Side-chain replacements in a nanobody designed against ribosomal protein uL29

The target is large ribosomal subunit protein uL29 from the Microgenomates group.

Target sequence: MKKDLKEIYSKTEKELRDLVKEKREELFRLNLDLRQNKLKNTRSIFNTRKEIARLLTLIREKELVLRQAPPEADRQDKTPKEAKQL

Starting nanobody, numbered sequentially along its chain: QVQLQESGGGLVQAGGSLRLSCTVSGRIGKFSTLGWFRQAAGKGREFVAAMNRSSDSTYHTDSVKGRFTISKDSAKNTMYLQMNSLKPEDTAVYYCAHSYLLTISTDEEDYANWGQGTQVTVSS

The two are predicted to dock like this:
Amino acid sequence: MKKDLKEIYSKTEKELRDLVKEKREELFRLNLDLRQNKLKNTRSIFNTRKEIARLLTLIREKELVLRQAPPEADRQDKTPKEAKQL
Amino acid sequence: QVQLQESGGGLVQAGGSLRLSCTVSGRIGKFSTLGWFRQAAGKGREFVAAMNRSSDSTYHTDSVKGRFTISKDSAKNTMYLQMNSLKPEDTAVYYCAHSYLLTISTDEEDYANWGQGTQVTVSS
Repeated sequence: MKKDLKEIYSKTEKELRDLVKEKREELFRLNLDLRQNKLKNTRSIFNTRKEIARLLTLIREKELVLRQAPPEADRQDKTPKEAKQL
Repeated sequence: QVQLQESGGGLVQAGGSLRLSCTVSGRIGKFSTLGWFRQAAGKGREFVAAMNRSSDSTYHTDSVKGRFTISKDSAKNTMYLQMNSLKPEDTAVYYCAHSYLLTISTDEEDYANWGQGTQVTVSS
């Protein structure tokens, strides 16, 4: 069966967004192959759609975690608390 | 568009070694999976080993763990299967396969593109 996505969960939000972009390009090419009758079965289209949805959910989860991160005590001397204005 | 070609099969004595190669042409994502399956005569095709291209994560079926090692050469777009301590039950046609999944799957239906296969025969 499929192995779990542990390493995906460790990726940064930027890495995940880059991955979504790549998966969307792959999905576009798979749909072109389907229209050209070059695709033997459509399971890769369904899998790629599900993976995009999963990645977007993970990105949102990481955004929520960042909003709940502790105050700036240990951050890199990015000084000012002014960065709280979002 | 993705094409896979295996090489390196042959006849070898039990206890011996072979290295299979899978050369990939066409566009595969850097986060996709490449895997090896095998099919013995009269049996279904079974998962052997796979790797995620970007993370170098690997997974091997239990019967080959410790004996087979999967690796890659990104400059040549080639995946390898080093098979050591070969046994007669390893005799099969070996297939290279490509999946668009981000994770390793042992289900052959998750693999979109397949090579033609290379015969490995291990004599007693």

All structures and effects on binding described here come from computation, not from measurement.

The first variant changes threonine 103 to leucine in the binder's CDR3 and is computed to be unfavorable relative to the starting design. Thr103 rests against target Leu5, and the leucine keeps that contact while also reaching target Ile8. The added hydrophobic packing does not explain the loss. The starting design remains the incumbent, the best design so far and the basis for each comparison.

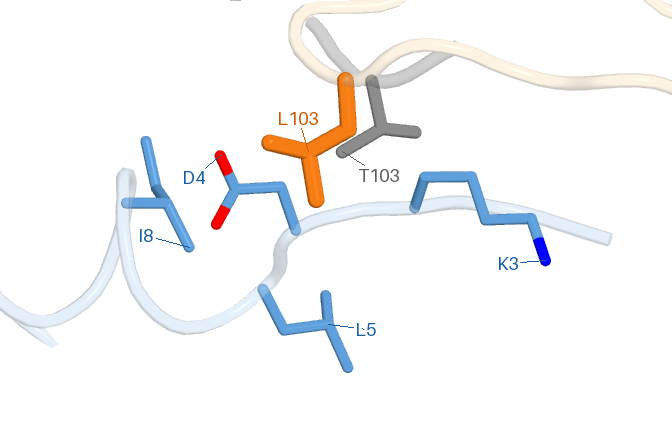
Threonine 103 to leucine near target Lys3, Asp4, Leu5 and Ile8, with the old side chain in gray, the new one in orange and target residues in blue. Each close-up shows one of several predicted models, with close polar atoms joined by dashes; a bond that most other predictions lack is treated as absent in the text.

Combining leucine 102 to alanine with threonine 103 to tryptophan is predicted to be severely damaging. In the incumbent, binder Leu102 packs among Ile8, Leu19, Lys23, Glu51 and Leu55, all in target helices, and its backbone hydrogen-bonds to Glu51. The variant cannot be placed reliably on the target. Alanine probably leaves this largely hydrophobic site underfilled, but its effect cannot be separated from that of the bulky tryptophan next door.

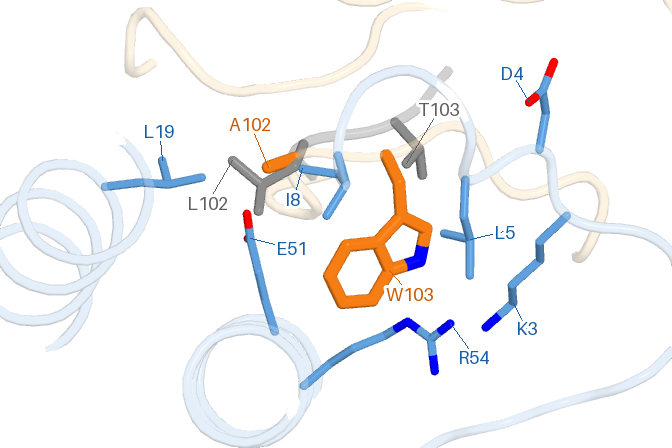
Leucine 102 to alanine and threonine 103 to tryptophan, with target Leu5, Ile8, Leu19 and Glu51.

Serine 105 to tryptophan, also in CDR3, is computed to be strongly unfavorable. The serine only grazes Met1 and Lys2 at the target's N-terminus, but its binder neighbors Ile104 and Thr106 form main-chain hydrogen bonds with target Lys3 and Met1, respectively. No dependable binding geometry emerges with tryptophan. A large ring may crowd this close pairing of backbones.

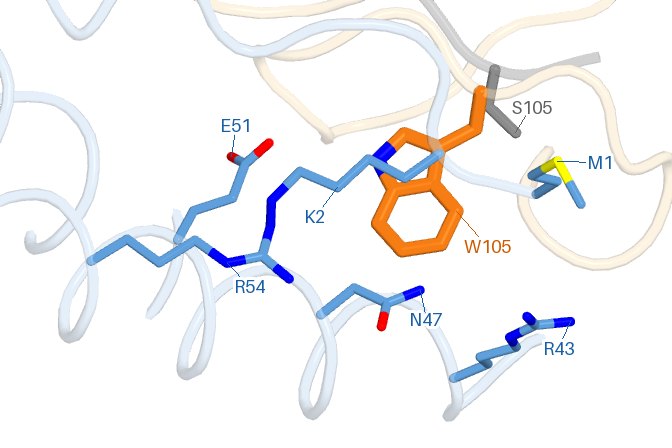
Serine 105 to tryptophan beside target Met1, Lys2, Arg43 and Asn47.

A replacement at the other side of CDR3, tyrosine 100 to proline, is predicted to be highly damaging. Binder Tyr100 lies against target Glu26, Leu30 and Ser44, and its backbone hydrogen-bonds to target Lys23. With proline, the arrangement of the complex becomes uncertain. Proline removes the aromatic surface and restricts the backbone, and either change could unsettle the loop.

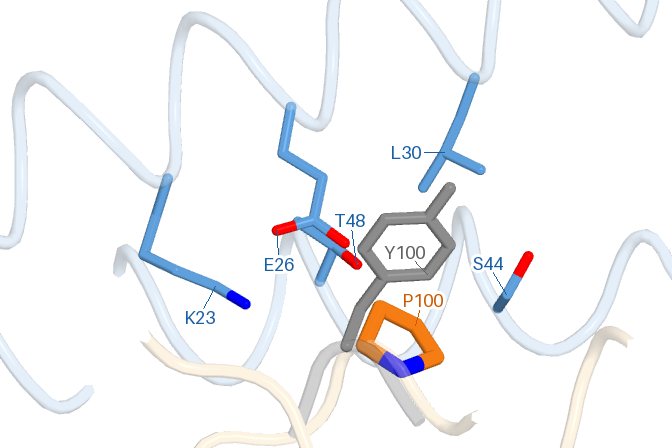
Tyrosine 100 to proline, shown with target Lys23, Glu26, Leu30 and Ser44.

Tyrosine 100 to phenylalanine is predicted to be tolerated, with essentially no change from the incumbent. The phenylalanine keeps the backbone hydrogen bond to target Lys23 and the packing on Glu26, but no longer reaches Leu30 or Ser44. Elsewhere, binder Asp107 loses its salt bridge to target Arg43. Taken with the proline result, this suggests that the ring or the backbone geometry matters more than the hydroxyl. The incumbent keeps its tyrosine.

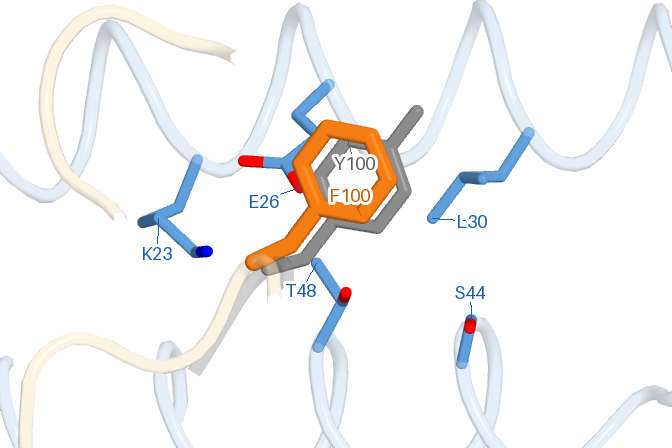
Tyrosine 100 to phenylalanine, shown with target Lys23, Glu26, Leu30 and Ser44.

In CDR2, serine 55 to alanine is computed to be neutral. The serine hydrogen-bonds to Glu7 on a target helix, whereas the alanine simply rests against that residue. The bond appears dispensable, perhaps because water can satisfy the glutamate about as well as a serine can. The replacement is not adopted.

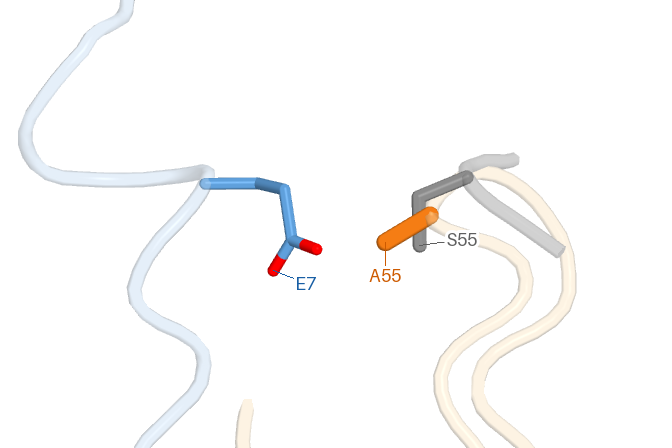
Serine 55 to alanine next to target Glu7.

The variant pairing serine 55 to asparagine with threonine 103 to aspartate is predicted to be tolerated, without a gain. Binder Asn55 maintains the hydrogen bond to target Glu7 and packs against it, although binder Ser57 loses its own bond to that glutamate. Binder Asp103 leaves target Leu5, which binder Asn52 now touches, and lies against target Lys3 and Asp4. It forms a salt bridge with target Arg54, but the nearby negative charge of Asp4 may offset that attraction. Neither replacement is retained.

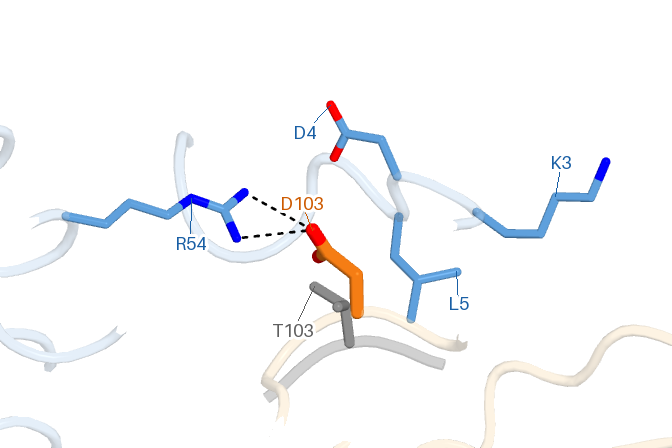
Threonine 103 to aspartate among target Lys3, Asp4, Leu5 and Arg54.

Phenylalanine 31 to isoleucine in CDR1, together with leucine 102 to glutamine, is computed to be very unfavorable. Binder Phe31 packs on target Leu19 and Glu22, and binder Leu102 also contacts Leu19, so both replacements affect the same patch. The model finds no convincing placement for this variant. Losing an aromatic ring and putting a polar amide into a hydrophobic site are both plausible causes, and this variant does not distinguish them.

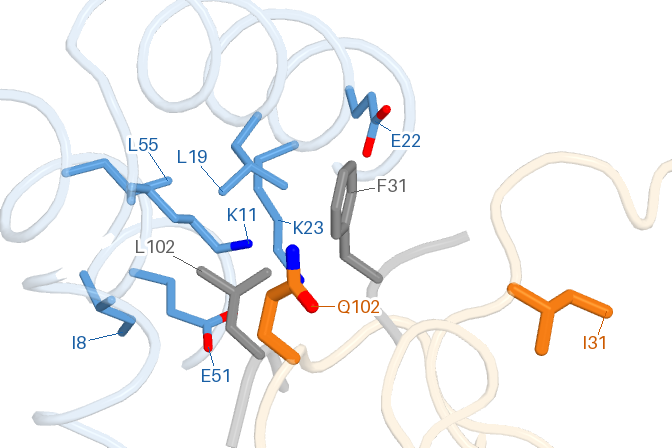
Phenylalanine 31 to isoleucine and leucine 102 to glutamine, with target Ile8, Leu19, Glu22 and Leu55.

The prediction for leucine 101 to glycine is unfavorable. Binder Leu101 packs against target Lys2, Asn47 and Glu51, whereas glycine makes only a marginal contact with Glu51. Binder Arg27 also stops packing on target Arg29. Removing the side chain probably leaves a gap and makes CDR3 more flexible.

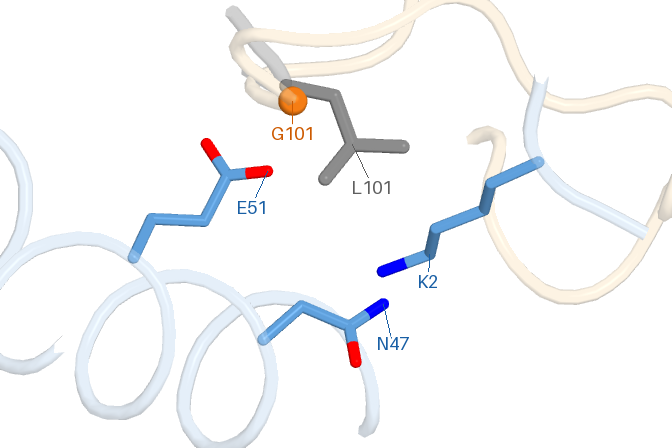
Leucine 101 to glycine near target Lys2, Asn47 and Glu51.

At the same position, leucine 101 to histidine is predicted to be damaging. The resulting complex is too uncertain for new contacts to be assigned. Histidine could in principle hydrogen-bond with target Lys2, Asn47 or Glu51, but its rigid ring may fit poorly between them. Merely having a polar side chain here appears insufficient, and Leu101 stays in the incumbent.

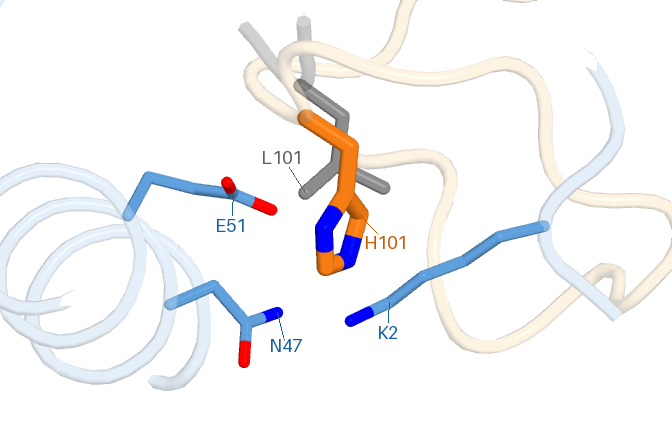
Leucine 101 to histidine near target Lys2, Asn47 and Glu51.

Changing aspartate 107 to phenylalanine in CDR3 is computed to be neutral. The aspartate forms a salt bridge with target Arg43, while the phenylalanine makes no persistent contact with the target. Binder Glu109 also loses its salt bridge to Arg43. These ion pairs seem to be partly redundant, possibly because binder Asp110 also engages that arginine. The incumbent is unchanged.

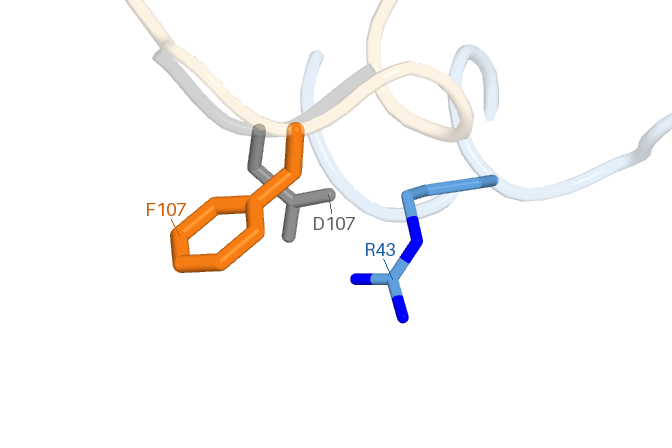
Aspartate 107 to phenylalanine, shown with target Arg43.

Phenylalanine 31 to tyrosine is predicted to be advantageous. The ring stays on target Leu19 and now packs against target Lys11 in place of Glu22, while binder Tyr100 loses contact with target Ser44. Tyrosine preserves the aromatic surface and adds a polar tip that may suit the charged border of this patch, although no new hydrogen bond accounts for the gain. This variant becomes the incumbent.

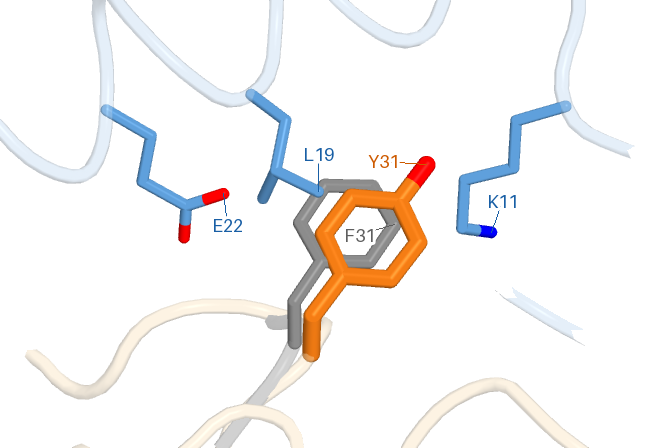
Phenylalanine 31 to tyrosine among target Lys11, Leu19 and Glu22.

On the Tyr31 background, threonine 103 to tryptophan alone is computed to be unfavorable. Binder Thr103 packs on target Asp4 in this incumbent, and the tryptophan extends that contact to Leu5, Glu51 and Arg54. Binder Ser57 also gains a hydrogen bond to Asp4. As with leucine at this position, broader contact brings no benefit, and the contacts themselves do not show why. The incumbent keeps Thr103.

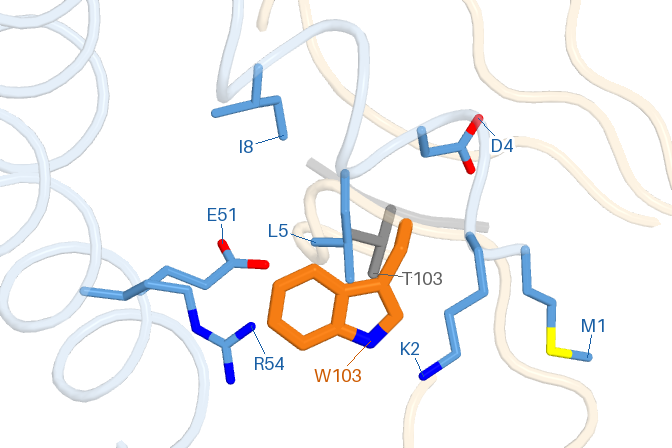
Threonine 103 to tryptophan, with target Asp4, Leu5, Glu51 and Arg54.

A variant that joins leucine 101 to aspartate with threonine 103 to tryptophan is computed to be favorable. Where binder Leu101 only packed on target Asn47 and Glu51, the aspartate forms a salt bridge with target Lys2 and a hydrogen bond with Asn47, despite lying near the like charge of Glu51. Binder Trp103 packs on target Asp4, Ile8, Glu51, Arg54 and Leu55, and its backbone hydrogen-bonds to Glu51. Binder Tyr59 gains a hydrogen bond to target Lys3, binder Ile104 regains its main-chain bond to that lysine, and binder Ser57 meets target Leu5. Binder Leu102 gives up packing on target Lys23 and Glu51.

Because the tryptophan alone is unfavorable on the same background, adding Asp101 is what reverses the outcome. Its short, charged side chain may hold target Lys2 and Asn47 in a way that glycine and histidine cannot, and so help the tryptophan settle. Asp101 is not tested alone, so it may need that partner. Both replacements enter the incumbent.

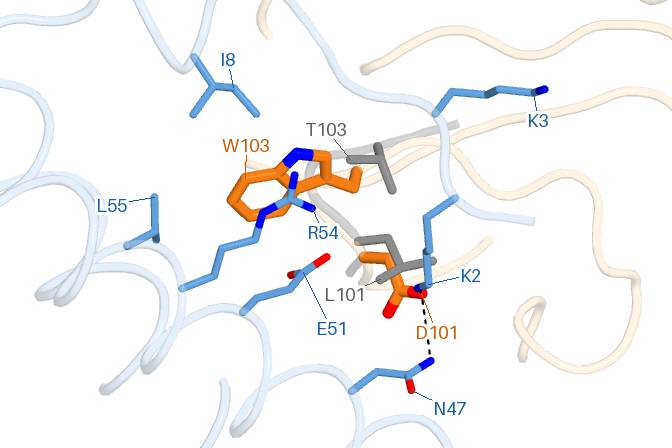
Leucine 101 to aspartate and threonine 103 to tryptophan, with target Lys2, Ile8, Asn47, Glu51, Arg54 and Leu55.

Serine 54 to tyrosine, in CDR2, is predicted to be advantageous. The serine has no lasting contact with the target, whereas the tyrosine packs on target Ile8, Lys11 and Leu19. Nearby contacts are redistributed: binder Trp103 takes up target Leu5 as binder Ser57 leaves it, and binder Leu102 releases target Ile8. The gain probably comes from an idle position now covering hydrophobic surface beside binder Tyr31. Tyr54 is carried forward in the new incumbent.

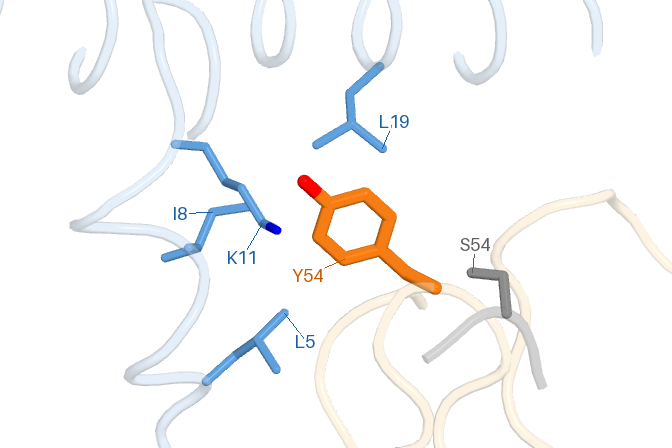
Serine 54 to tyrosine, shown with target Leu5, Ile8, Lys11 and Leu19.

Serine 105 to tyrosine combined with aspartate 110 to serine is predicted to be severely damaging. In the incumbent, binder Ser105 packs on target Lys2, and binder Asp110 forms salt bridges with target Lys2 and Arg43 and a hydrogen bond with Asn47. The variant has no reliable bound arrangement. It removes a well-connected charge and puts a large ring where tryptophan was already unfavorable, so either replacement could be responsible.

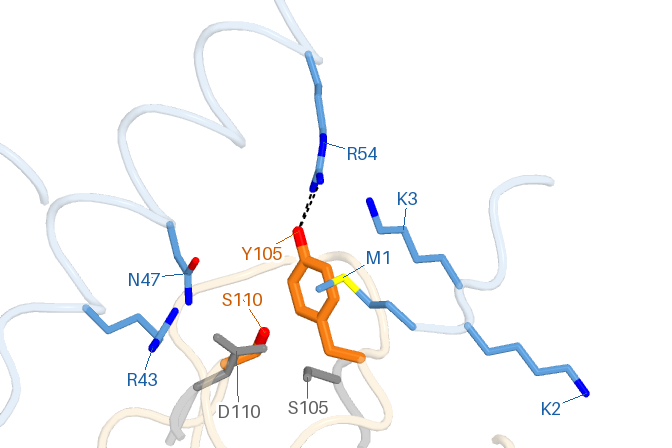
Serine 105 to tyrosine and aspartate 110 to serine, with target Met1, Lys2, Arg43 and Asn47.

For aspartate 110 to glutamate, the computed effect is strongly unfavorable. The glutamate keeps the salt bridge to target Arg43 and the hydrogen bond to Asn47, and it packs on Arg43, but the salt bridge to target Lys2 is lost. Binder Glu109 exchanges its salt bridge with Arg43 for a backbone hydrogen bond. Since the charge is unchanged, the extra methylene probably moves the carboxylate out of position to serve both Lys2 and Arg43. Asp110 is retained.

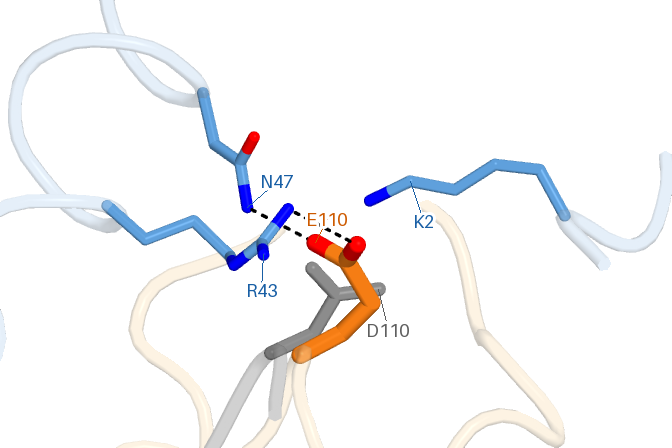
Aspartate 110 to glutamate among target Lys2, Arg43 and Asn47.

The best design overall carries phenylalanine 31 to tyrosine, serine 54 to tyrosine, leucine 101 to aspartate and threonine 103 to tryptophan. It is predicted to be far more favorable than the starting design, and its interface is modelled with confidence.

Final sequence: QVQLQESGGGLVQAGGSLRLSCTVSGRIGKYSTLGWFRQAAGKGREFVAAMNRYSDSTYHTDSVKGRFTISKDSAKNTMYLQMNSLKPEDTAVYYCAHSYDLWISTDEEDYANWGQGTQVTVSS

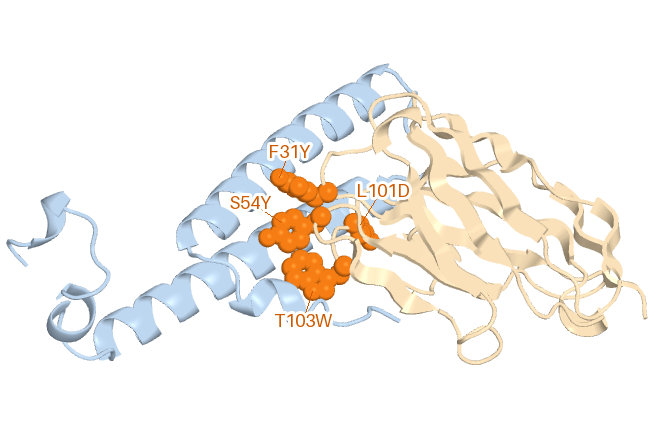
The whole final complex, with the target in pale blue, the binder in pale orange and the side chains that differ from the start as orange spheres.

Against this target, the predictions favor a binder whose CDR3 carries most of the interface, supported by tyrosines at binder positions 31 and 54 over the patch around target Leu19. Binder position 100 accepts tyrosine or phenylalanine against target Glu26. Leucine is the best-supported choice at 102, where it covers target Leu5 and Leu19 in the final design, although its alternatives are tested only in combination. Tryptophan at 103 spans target Leu5, Arg54 and Leu55, but is part of an improvement only alongside aspartate at 101. That aspartate and the one at 110 supply short acidic side chains for target Lys2 and Asn47, with Asp110 also reaching Arg43. A small residue at 105 appears to suit the main-chain pairing of binder residues 104 and 106 with the target's N-terminus, while positions 55 and 107 are more permissive.

The predictions argue against proline at binder position 100, glycine or histidine at 101, large aromatic residues at 105 and even the conservative glutamate at 110. They also caution against shrinking Leu102 or making it polar, and against adding hydrophobic bulk at 103 without the accompanying aspartate at 101.